# Editing a minibinder against a pentapeptide repeat protein

The surface covered by this binder consisted mostly of loops, with aromatic and aliphatic side chains scattered among charged ones, plus a short stretch of helix. It belonged to a bacterial pentapeptide repeat-containing protein, and the binder was a helical miniprotein of 94 residues.

Target sequence: MGSPRPMTKKQIVDAVARGESLADADLRGLDLSGVDLDGADLRHTKLAECNLTRATFRNANLSGASLWHSDCREAVFDEANLEEADLDFANIDGCTFRNAKVKKAIFPNPRQTLDEILASVRTGRRVKVEAKHLDEDF

Starting binder: SKAEKELLKELAGMSPDDAVKEIKKIIKILKKLAKQSEDLEDLLDPVEQKFKKFKKNKNTDDALFYLRPVVASIIKLIKAIKLYEKEQAEKNGQ

In silico complex, binder last:
């Protein structure tokens, strides 16, 4: 196979458990709800348009990753490296970002969300995104 | 959105170099308009950051993957500018 293997949810979790890097992997459009990706190397990984609800990325390296248009409701990014990650158009309601590195990360509707995100970085509290602000995704 | 799809179709139909030129023209216009408020300038940064990634990848199999976020961010900024200008006109027209 010239392309990366078509990976299932289980194969992704197993690869991470073995310490294998998923850097640059193309994981677009997968249902990864509830997956444990703690500590994973996900640098520049394409996670666009995924279901990432309740997934965990504690201590994961997501620098430069794309989570563009992903459903990240209640996902855990505590201690993650999100530098330069693209979370624009993602649903981040209920996420936590305690001690995450967010320099140059792109967040959805930063006018409405950035204060909540930065408070979560500082305290670990869940980000709250009200429904009216979700409807302002043009 | 409909505007997003239309702009994407137009840009994806160009050569990569022509698409870069067209996006630069759009960004130049949006830069002038975004100076009207800090909130608008904040929406310009994602456009420029994503445009950098598109330029780096425009001649690869990933070109469309990197073009879509540029287009989405451009349309988001254009809509924000239109709303801002409508609100200013309403304040001044009373």
């Amino acid at each position: 196979m010239g392309s990366p293997r078509p990976m299932t949810k289980k194969q992704i979790v197993d690869a991470v458990a073995r310490g294998e890097s998923l850097a640059d992997a193309d994981l677009r459009g997968l249902d990864l709800s509830g997956v444990d990706l703690d500590g994973a190397d996900l640098r520049h990984t394409k996670l666009a348009e995924c279901n990432l609800t309740r997934a965990t990325f504690r201590n994961a390296n997501l620098s430069g990753a794309s989570l563009w248009h992903s459903d990240c409701r209640e996902a855990v990014f505590d201690e993650a490296n999100l530098e330069e990650a693209d979370l624009d158009f993602a649903n981040i309601d209920g996420c936590t970002f305690r001690n995450a590195k967010v320099k140059k990360a792109i967040f959805p509707n930063p006018r409405q969300t950035l204060d909540e995100i930065l408070a979560s970085v500082r305290t670990g509290r869940r980000v709250k995104v009200e429904a009216k602000h979700l409807d302002e995704d043009f | 959105s409909k505007a997003e799809k239309e702009l994407l179709k137009e840009l994806a139909g160009m050569s990569p170099d022509d698409a870069v030129k067209e996006i630069k023209k759009i960004i130049k216009i949006l830069k002038k308009l975004a100076k009207q408020s800090e909130d608008l300038e904040d929406l310009l940064d994602p456009v420029e950051q994503k445009f950098k990634k598109f330029k780096k990848n425009k001649n690869t199999d990933d070109a469309l993957f990197y073009l879509r976020p540029v287009v989405a961010s451009i349309i988001k900024l254009i809509k924000a500018i239109k709303l801002y200008e409508k609100e200013q006109a309403e304040k001044n027209g009373q």

Each variant was made by editing the working design, the best binder up to that point. All structures and outcomes here are computed predictions, untested by experiment.

## Variant 1: K76S

The binder's Lys76, in helix 4, formed a salt bridge with target Asp88 and lay against Phe89. K76S was worth a look, because it impaired predicted binding, and it was dropped. Serine only grazed Phe89, probably being too short to cover the ring, and had no charge to offer Asp88.

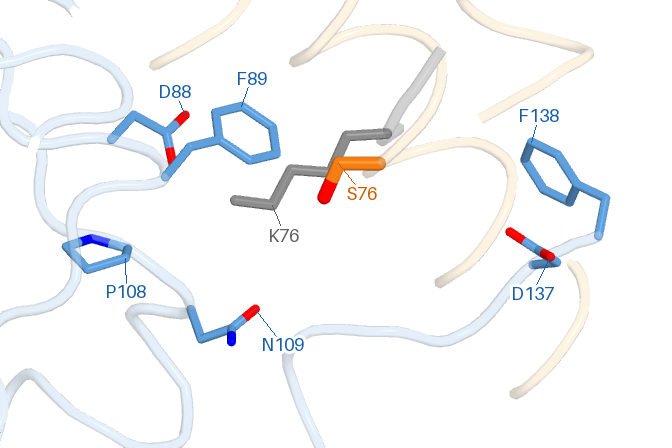
K76S, with the old side chain in gray, the new one in orange, and target residues including Asp88 and Phe89 in blue. In every panel, a dashed line is a polar contact in that particular model; the text goes by what most predictions agree on, which may be fewer bonds.

## Variant 2: K50R and R68N

In binder helix 3, Lys50 paired with target Asp86 and Asp88 and touched Ile106. In helix 4, Arg68 paired with target Glu49 and leaned on Trp68. The predicted binding change for K50R with R68N was a large decrease, and both were discarded. The binder could not be placed reliably, so no contacts explained the loss, and neither edit could be singled out.

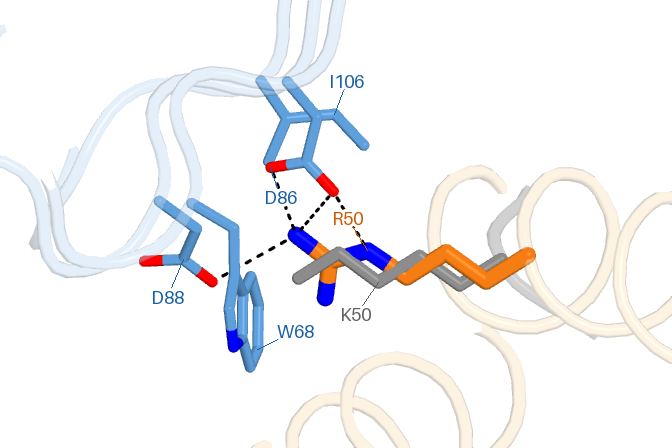
K50R with target Trp68, Asp86, Asp88 and Ile106.

## Variant 3: K79Y

Consider K79Y, which replaced a helix 4 lysine resting against target Phe138. Relative to the working design, predicted affinity was essentially unchanged, so lysine stayed. Tyrosine met the same phenylalanine, suggesting that its ring did about as much as lysine's hydrocarbon stem.

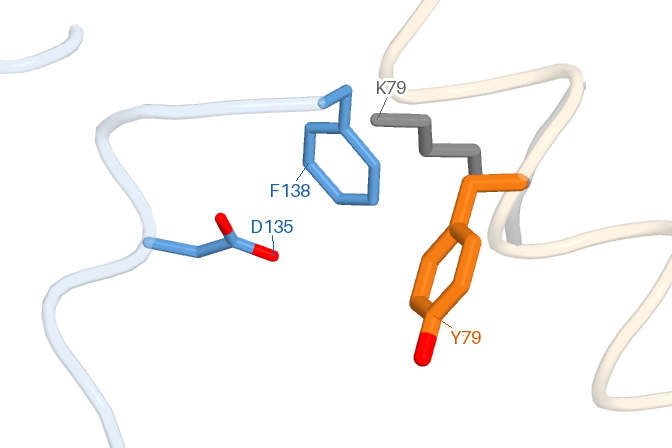
K79Y with target Asp135 and Phe138.

## Variant 4: Q36K and D39I

The binder's Gln36, in helix 2, had no lasting target contact, while Asp39, in helix 3, formed a salt bridge with target Arg111. Together, Q36K and D39I hardly moved predicted binding and were not kept. Lys36 also found no steady partner, and Ile39 lay against Arg111 without the charge pairing. That bridge may have been worth little, as is common for ion pairs exposed to water.

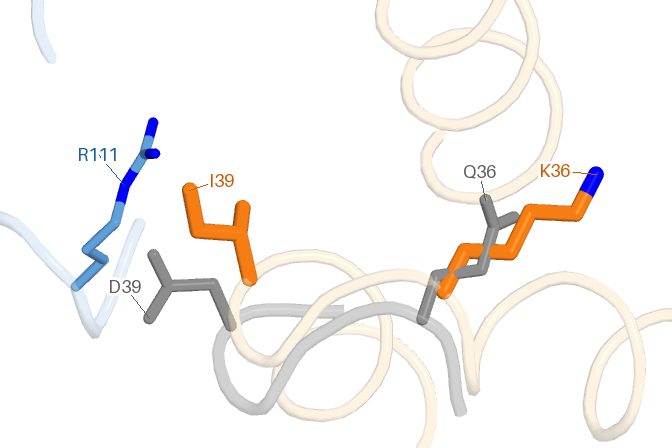
Q36K and D39I with target Arg111.

## Variant 5: K76M

K76M put a long, uncharged side chain in place of the binder lysine that met target Asp88 and Phe89. The computed change in binding was a large decrease, and lysine remained. No trustworthy bound arrangement emerged. Taken with the serine result, this suggested that length alone could not substitute for lysine's charged tip.

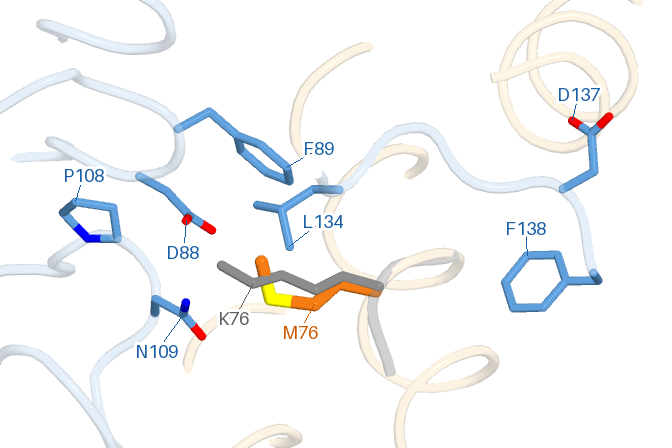
K76M with target residues including Asp88, Phe89 and Asn109.

## Variant 6: K50L and P69N

K50L removed the binder's charge facing target Asp86 and Asp88, while P69N replaced a helix 4 proline seated against target Trp68. Relative to the working design, expected affinity was much lower, and the pair was rejected. The modelled complex was too uncertain to read. Losing either the salt bridges or proline's fit against the aromatic ring could have been responsible.

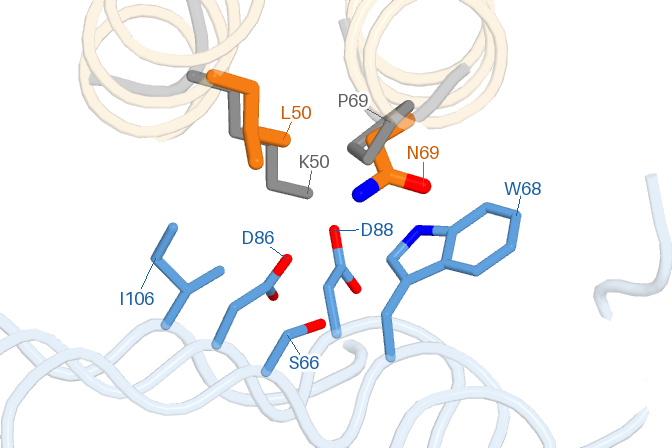
K50L and P69N with target residues including Trp68, Asp86 and Asp88.

## Variant 7: Q49R

Gln49, in binder helix 3, hydrogen-bonded to the backbone of target Lys104 and touched Ile106. Q49R deserved a look, because it improved predicted binding, and it entered the working design. Arginine preserved those interactions and also settled against Lys104. Its longer side chain probably added contact surface while still donating a hydrogen bond.

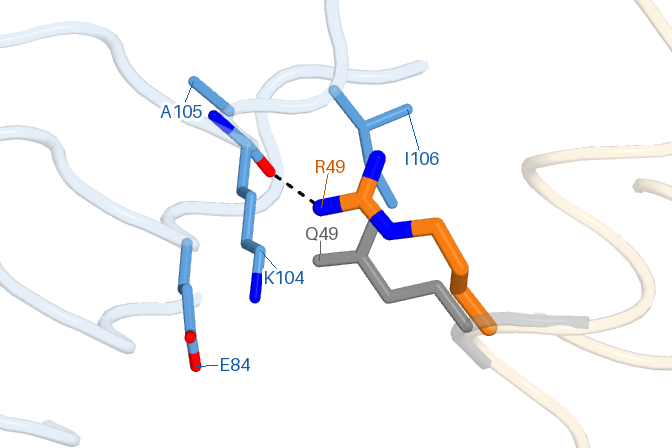
Q49R with target Glu84, Lys104, Ala105 and Ile106.

## Variant 8: R68Q and K76N

The binder's Arg68 still met target Glu49 and Trp68. Its Lys76 now bridged to target Asp88 and Asp135, hydrogen-bonded to Asn109 and touched Phe89. For R68Q with K76N, the predicted binding change was a steep decrease, and neither was retained.

The neutral amides stayed against their aromatic neighbors but lost the salt bridges and the hydrogen bond, and binder Pro46 lost touch with target Ile106. Removing positive charge opposite acidic residues was a plausible cause, though this variant could not divide the blame.

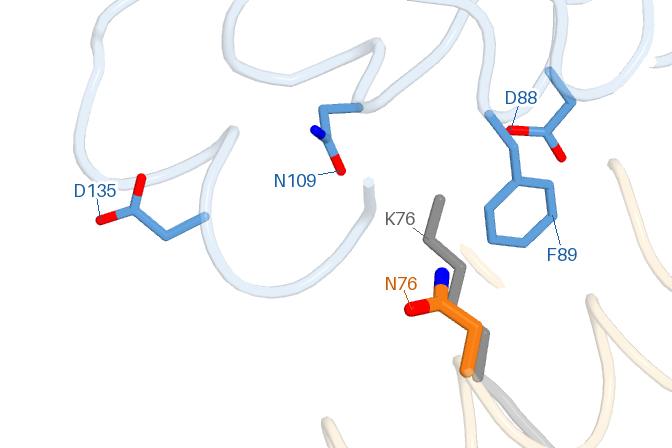
K76N with target Asp88, Phe89, Asn109 and Asp135.

## Variant 9: E4I

Take E4I, in binder helix 1, where Glu4 lay against target Phe138. Compared with the working design, predicted affinity was raised, and the edit was carried forward.

Isoleucine touched the same ring, and a hydrocarbon likely suited it better than a carboxylate did. Contacts also appeared along binder helix 4: Phe65 reached target Ala48, Ala72 met target Phe138, and Lys79 formed a salt bridge with target Glu136. Some of the benefit may therefore have been indirect.

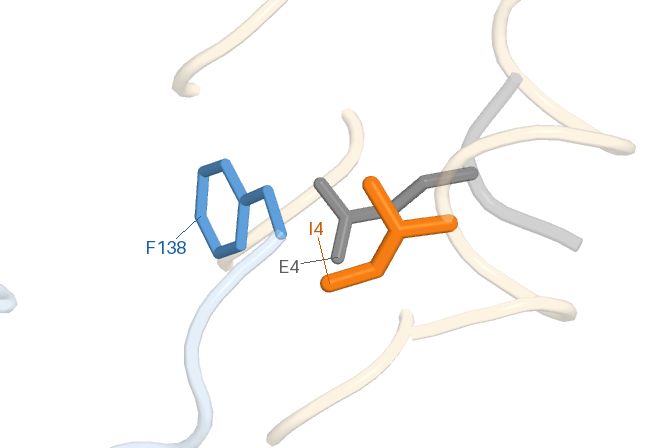
E4I with target Phe138.

## Variant 10: D39E

D39E lengthened the helix 3 acid that paired with target Arg111. It left predicted binding about where it was, so aspartate stayed. Glu39 touched Arg111 without a salt bridge, while the binder's Glu38 and Asp42 took up the pairing. Neighboring acids seemed able to cover for one another.

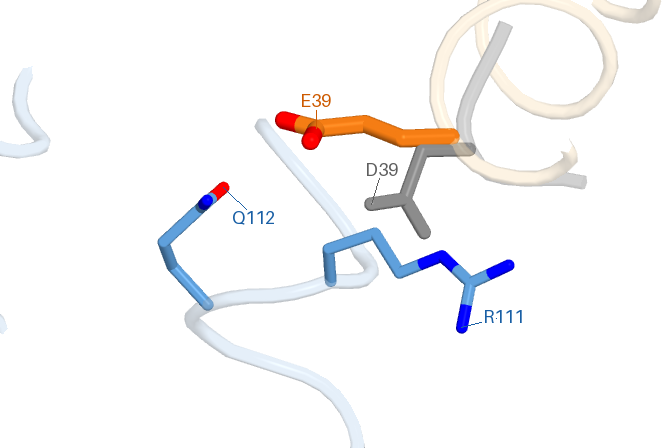
D39E with target Arg111 and Gln112.

## Variant 11: E38P

In the working design, Glu38 of helix 3 had no persistent target partner. The predicted binding change for E38P was negligible, and it was not adopted. Proline found no partner either. Binder Ser1 lost a backbone hydrogen bond to target Asp137, and binder Phe65 parted from target Ala48, apparently at little cost.

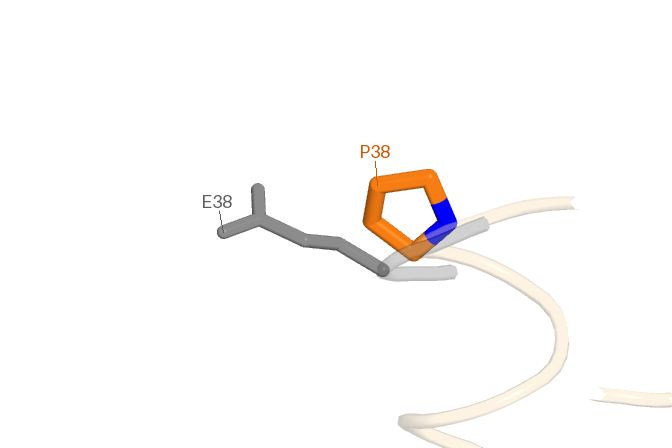
E38P, with no target residue near enough to be drawn.

## Variant 12: D62R

Consider D62R, which reversed the charge of a binder loop aspartate paired with target Lys46. Relative to the working design, modelled affinity was sharply lowered, and the edit was discarded. Arginine put its positive charge near Lys46, most likely turning an attraction into a repulsion.

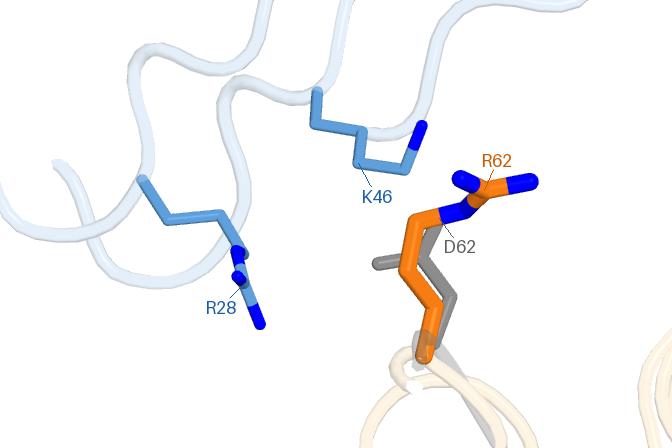
D62R with target Arg28 and Lys46.

## Variant 13: P46E and D61W

The binder's Pro46, in helix 3, rested on target Ile106, and its loop residue Asp61 just brushed target Met1. P46E with D61W severely impaired predicted binding, and both were dropped. There was no dependable placement to inspect. A charge beside hydrophobic Ile106 or a bulky ring in the loop might each have been costly.

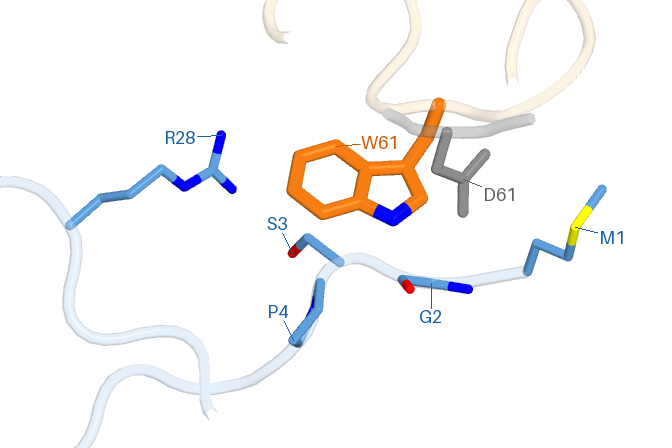
D61W with target residues including Met1, Pro4 and Arg28.

## Variant 14: R68I

R68I replaced the helix 4 arginine that paired with target Glu49 and lay along Trp68. The computed binding change was close to none, and arginine stayed.

Isoleucine kept the Trp68 contact without the salt bridge, while binder Ser1 and Phe65 let go of target Asp137 and Ala48, respectively. Covering the tryptophan seemed to matter more than charge here. In hindsight, that cast suspicion on K76N in variant 8, although glutamine at binder position 68 was never tested alone.

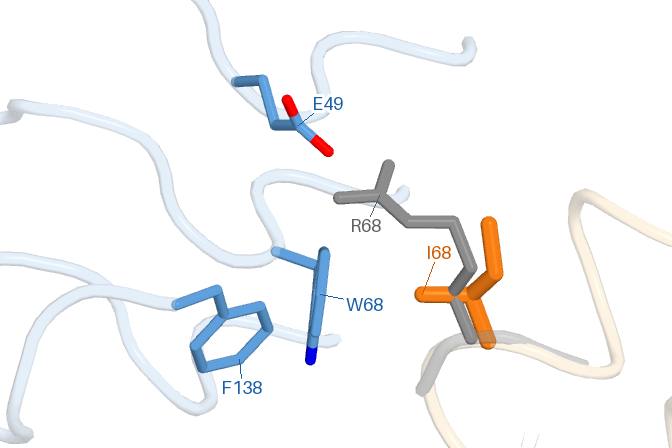
R68I with target Glu49, Trp68 and Phe138.

## Variant 15: K53E and D62H

K53E changed a helix 3 lysine that skimmed target Gly64 and Glu84, and D62H changed the loop partner of target Lys46. Against the working design, predicted affinity was far lower, so neither was kept.

Glu53 held no stable contact, His62 only grazed target Asp26 and Arg28, and binder Arg49 no longer nestled against target Lys104. Losing the Lys46 bridge would fit the D62R result, but a new acid near Glu84 may also have hurt.

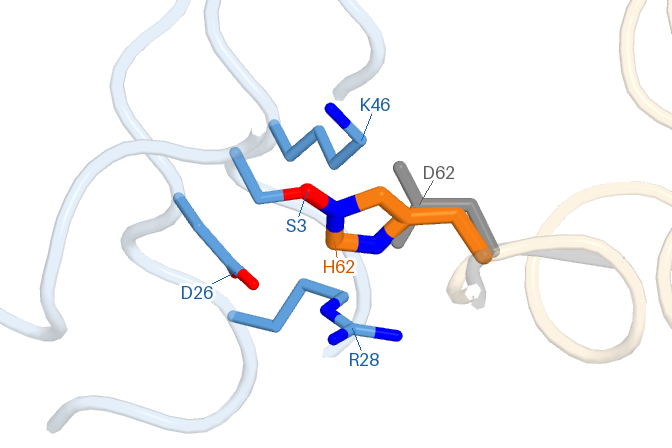
D62H with target Ser3, Asp26, Arg28 and Lys46.

## Variant 16: P46I and K50H

In binder helix 3, Pro46 touched target Ile106, and Lys50 bridged to target Asp86 and Asp88. P46I with K50H merited a look, because the pair improved predicted binding, and both joined the working design.

Ile46 spanned target Ile106 and Pro110. His50 gave up the salt bridges but hydrogen-bonded to Asp88 and fitted against it and Ile106. Elsewhere, binder Glu38 paired with target Arg111, and binder Arg49 and Lys53 gained hydrogen bonds to the backbones of target Ala105 and Glu84, respectively. Binder Lys76 lost its bridge to Asp88, and Ser1 its bond to target Asp137. A snugger helix 3 probably outweighed those losses, though neither edit could be credited alone.

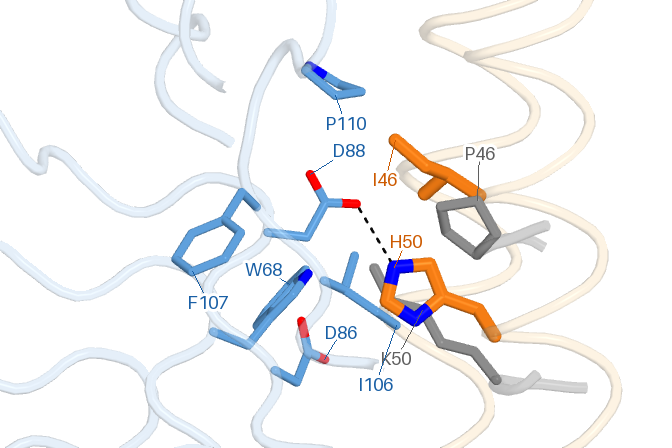
P46I and K50H with target residues including Asp86, Asp88, Ile106 and Pro110.

## Variant 17: E38P

Consider E38P in a new setting, with the binder's Glu38 now salt-bridged to target Arg111. Relative to the working design, predicted affinity was neither clearly raised nor lowered, and glutamate stayed. Proline made only glancing contact with Arg111, but the binder's nearby Asp39 and Asp42 may have sufficed.

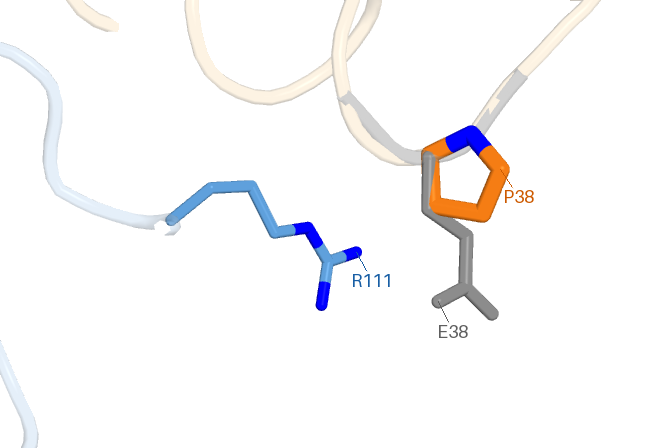
E38P with target Arg111.

## The design with E4I, P46I, Q49R and K50H

The best design overall carried these four edits. It was predicted to bind far better than the starting binder, with a confidently modelled interface.

Final binder: SKAIKELLKELAGMSPDDAVKEIKKIIKILKKLAKQSEDLEDLLDIVERHFKKFKKNKNTDDALFYLRPVVASIIKLIKAIKLYEKEQAEKNGQ

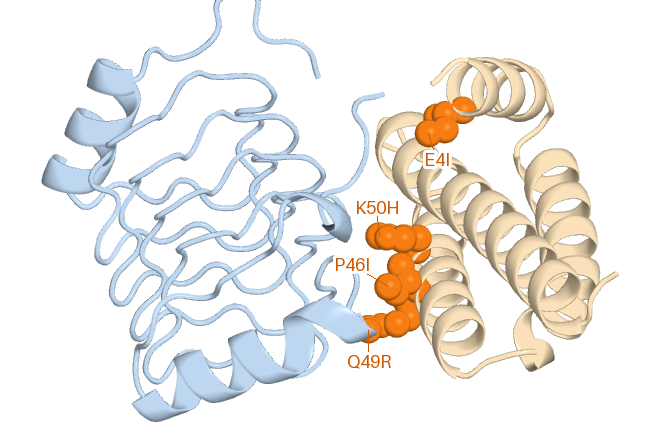
The whole final complex, with the target in pale blue, the binder in pale orange, and the side chains changed by E4I, P46I, Q49R and K50H as orange spheres.

## What this target wants from a binder

The predictions favored nonpolar side chains against the target's hydrophobic spots: isoleucine at binder position 4 for target Phe138, and at position 46 for target Ile106 and Pro110. The latter gain came jointly with histidine at 50, a hydrogen-bond partner for target Asp88. At binder position 49, they favored arginine, a long donor that reached the target backbone.

Charge appeared to matter most at the binder's Asp62, opposite target Lys46, and its Lys76, which lay along target Phe89 and reached Asn109 and Asp135. Binder positions 38, 39, 68 and 79 were more forgiving, each accepting an uncharged replacement.

The predictions argued against a positive charge at binder position 62 and against neutral replacements for Lys76. Small polar residues facing target Trp68, and acids at binder positions 46 or 53, also looked risky, though they were tried only in combination with other edits.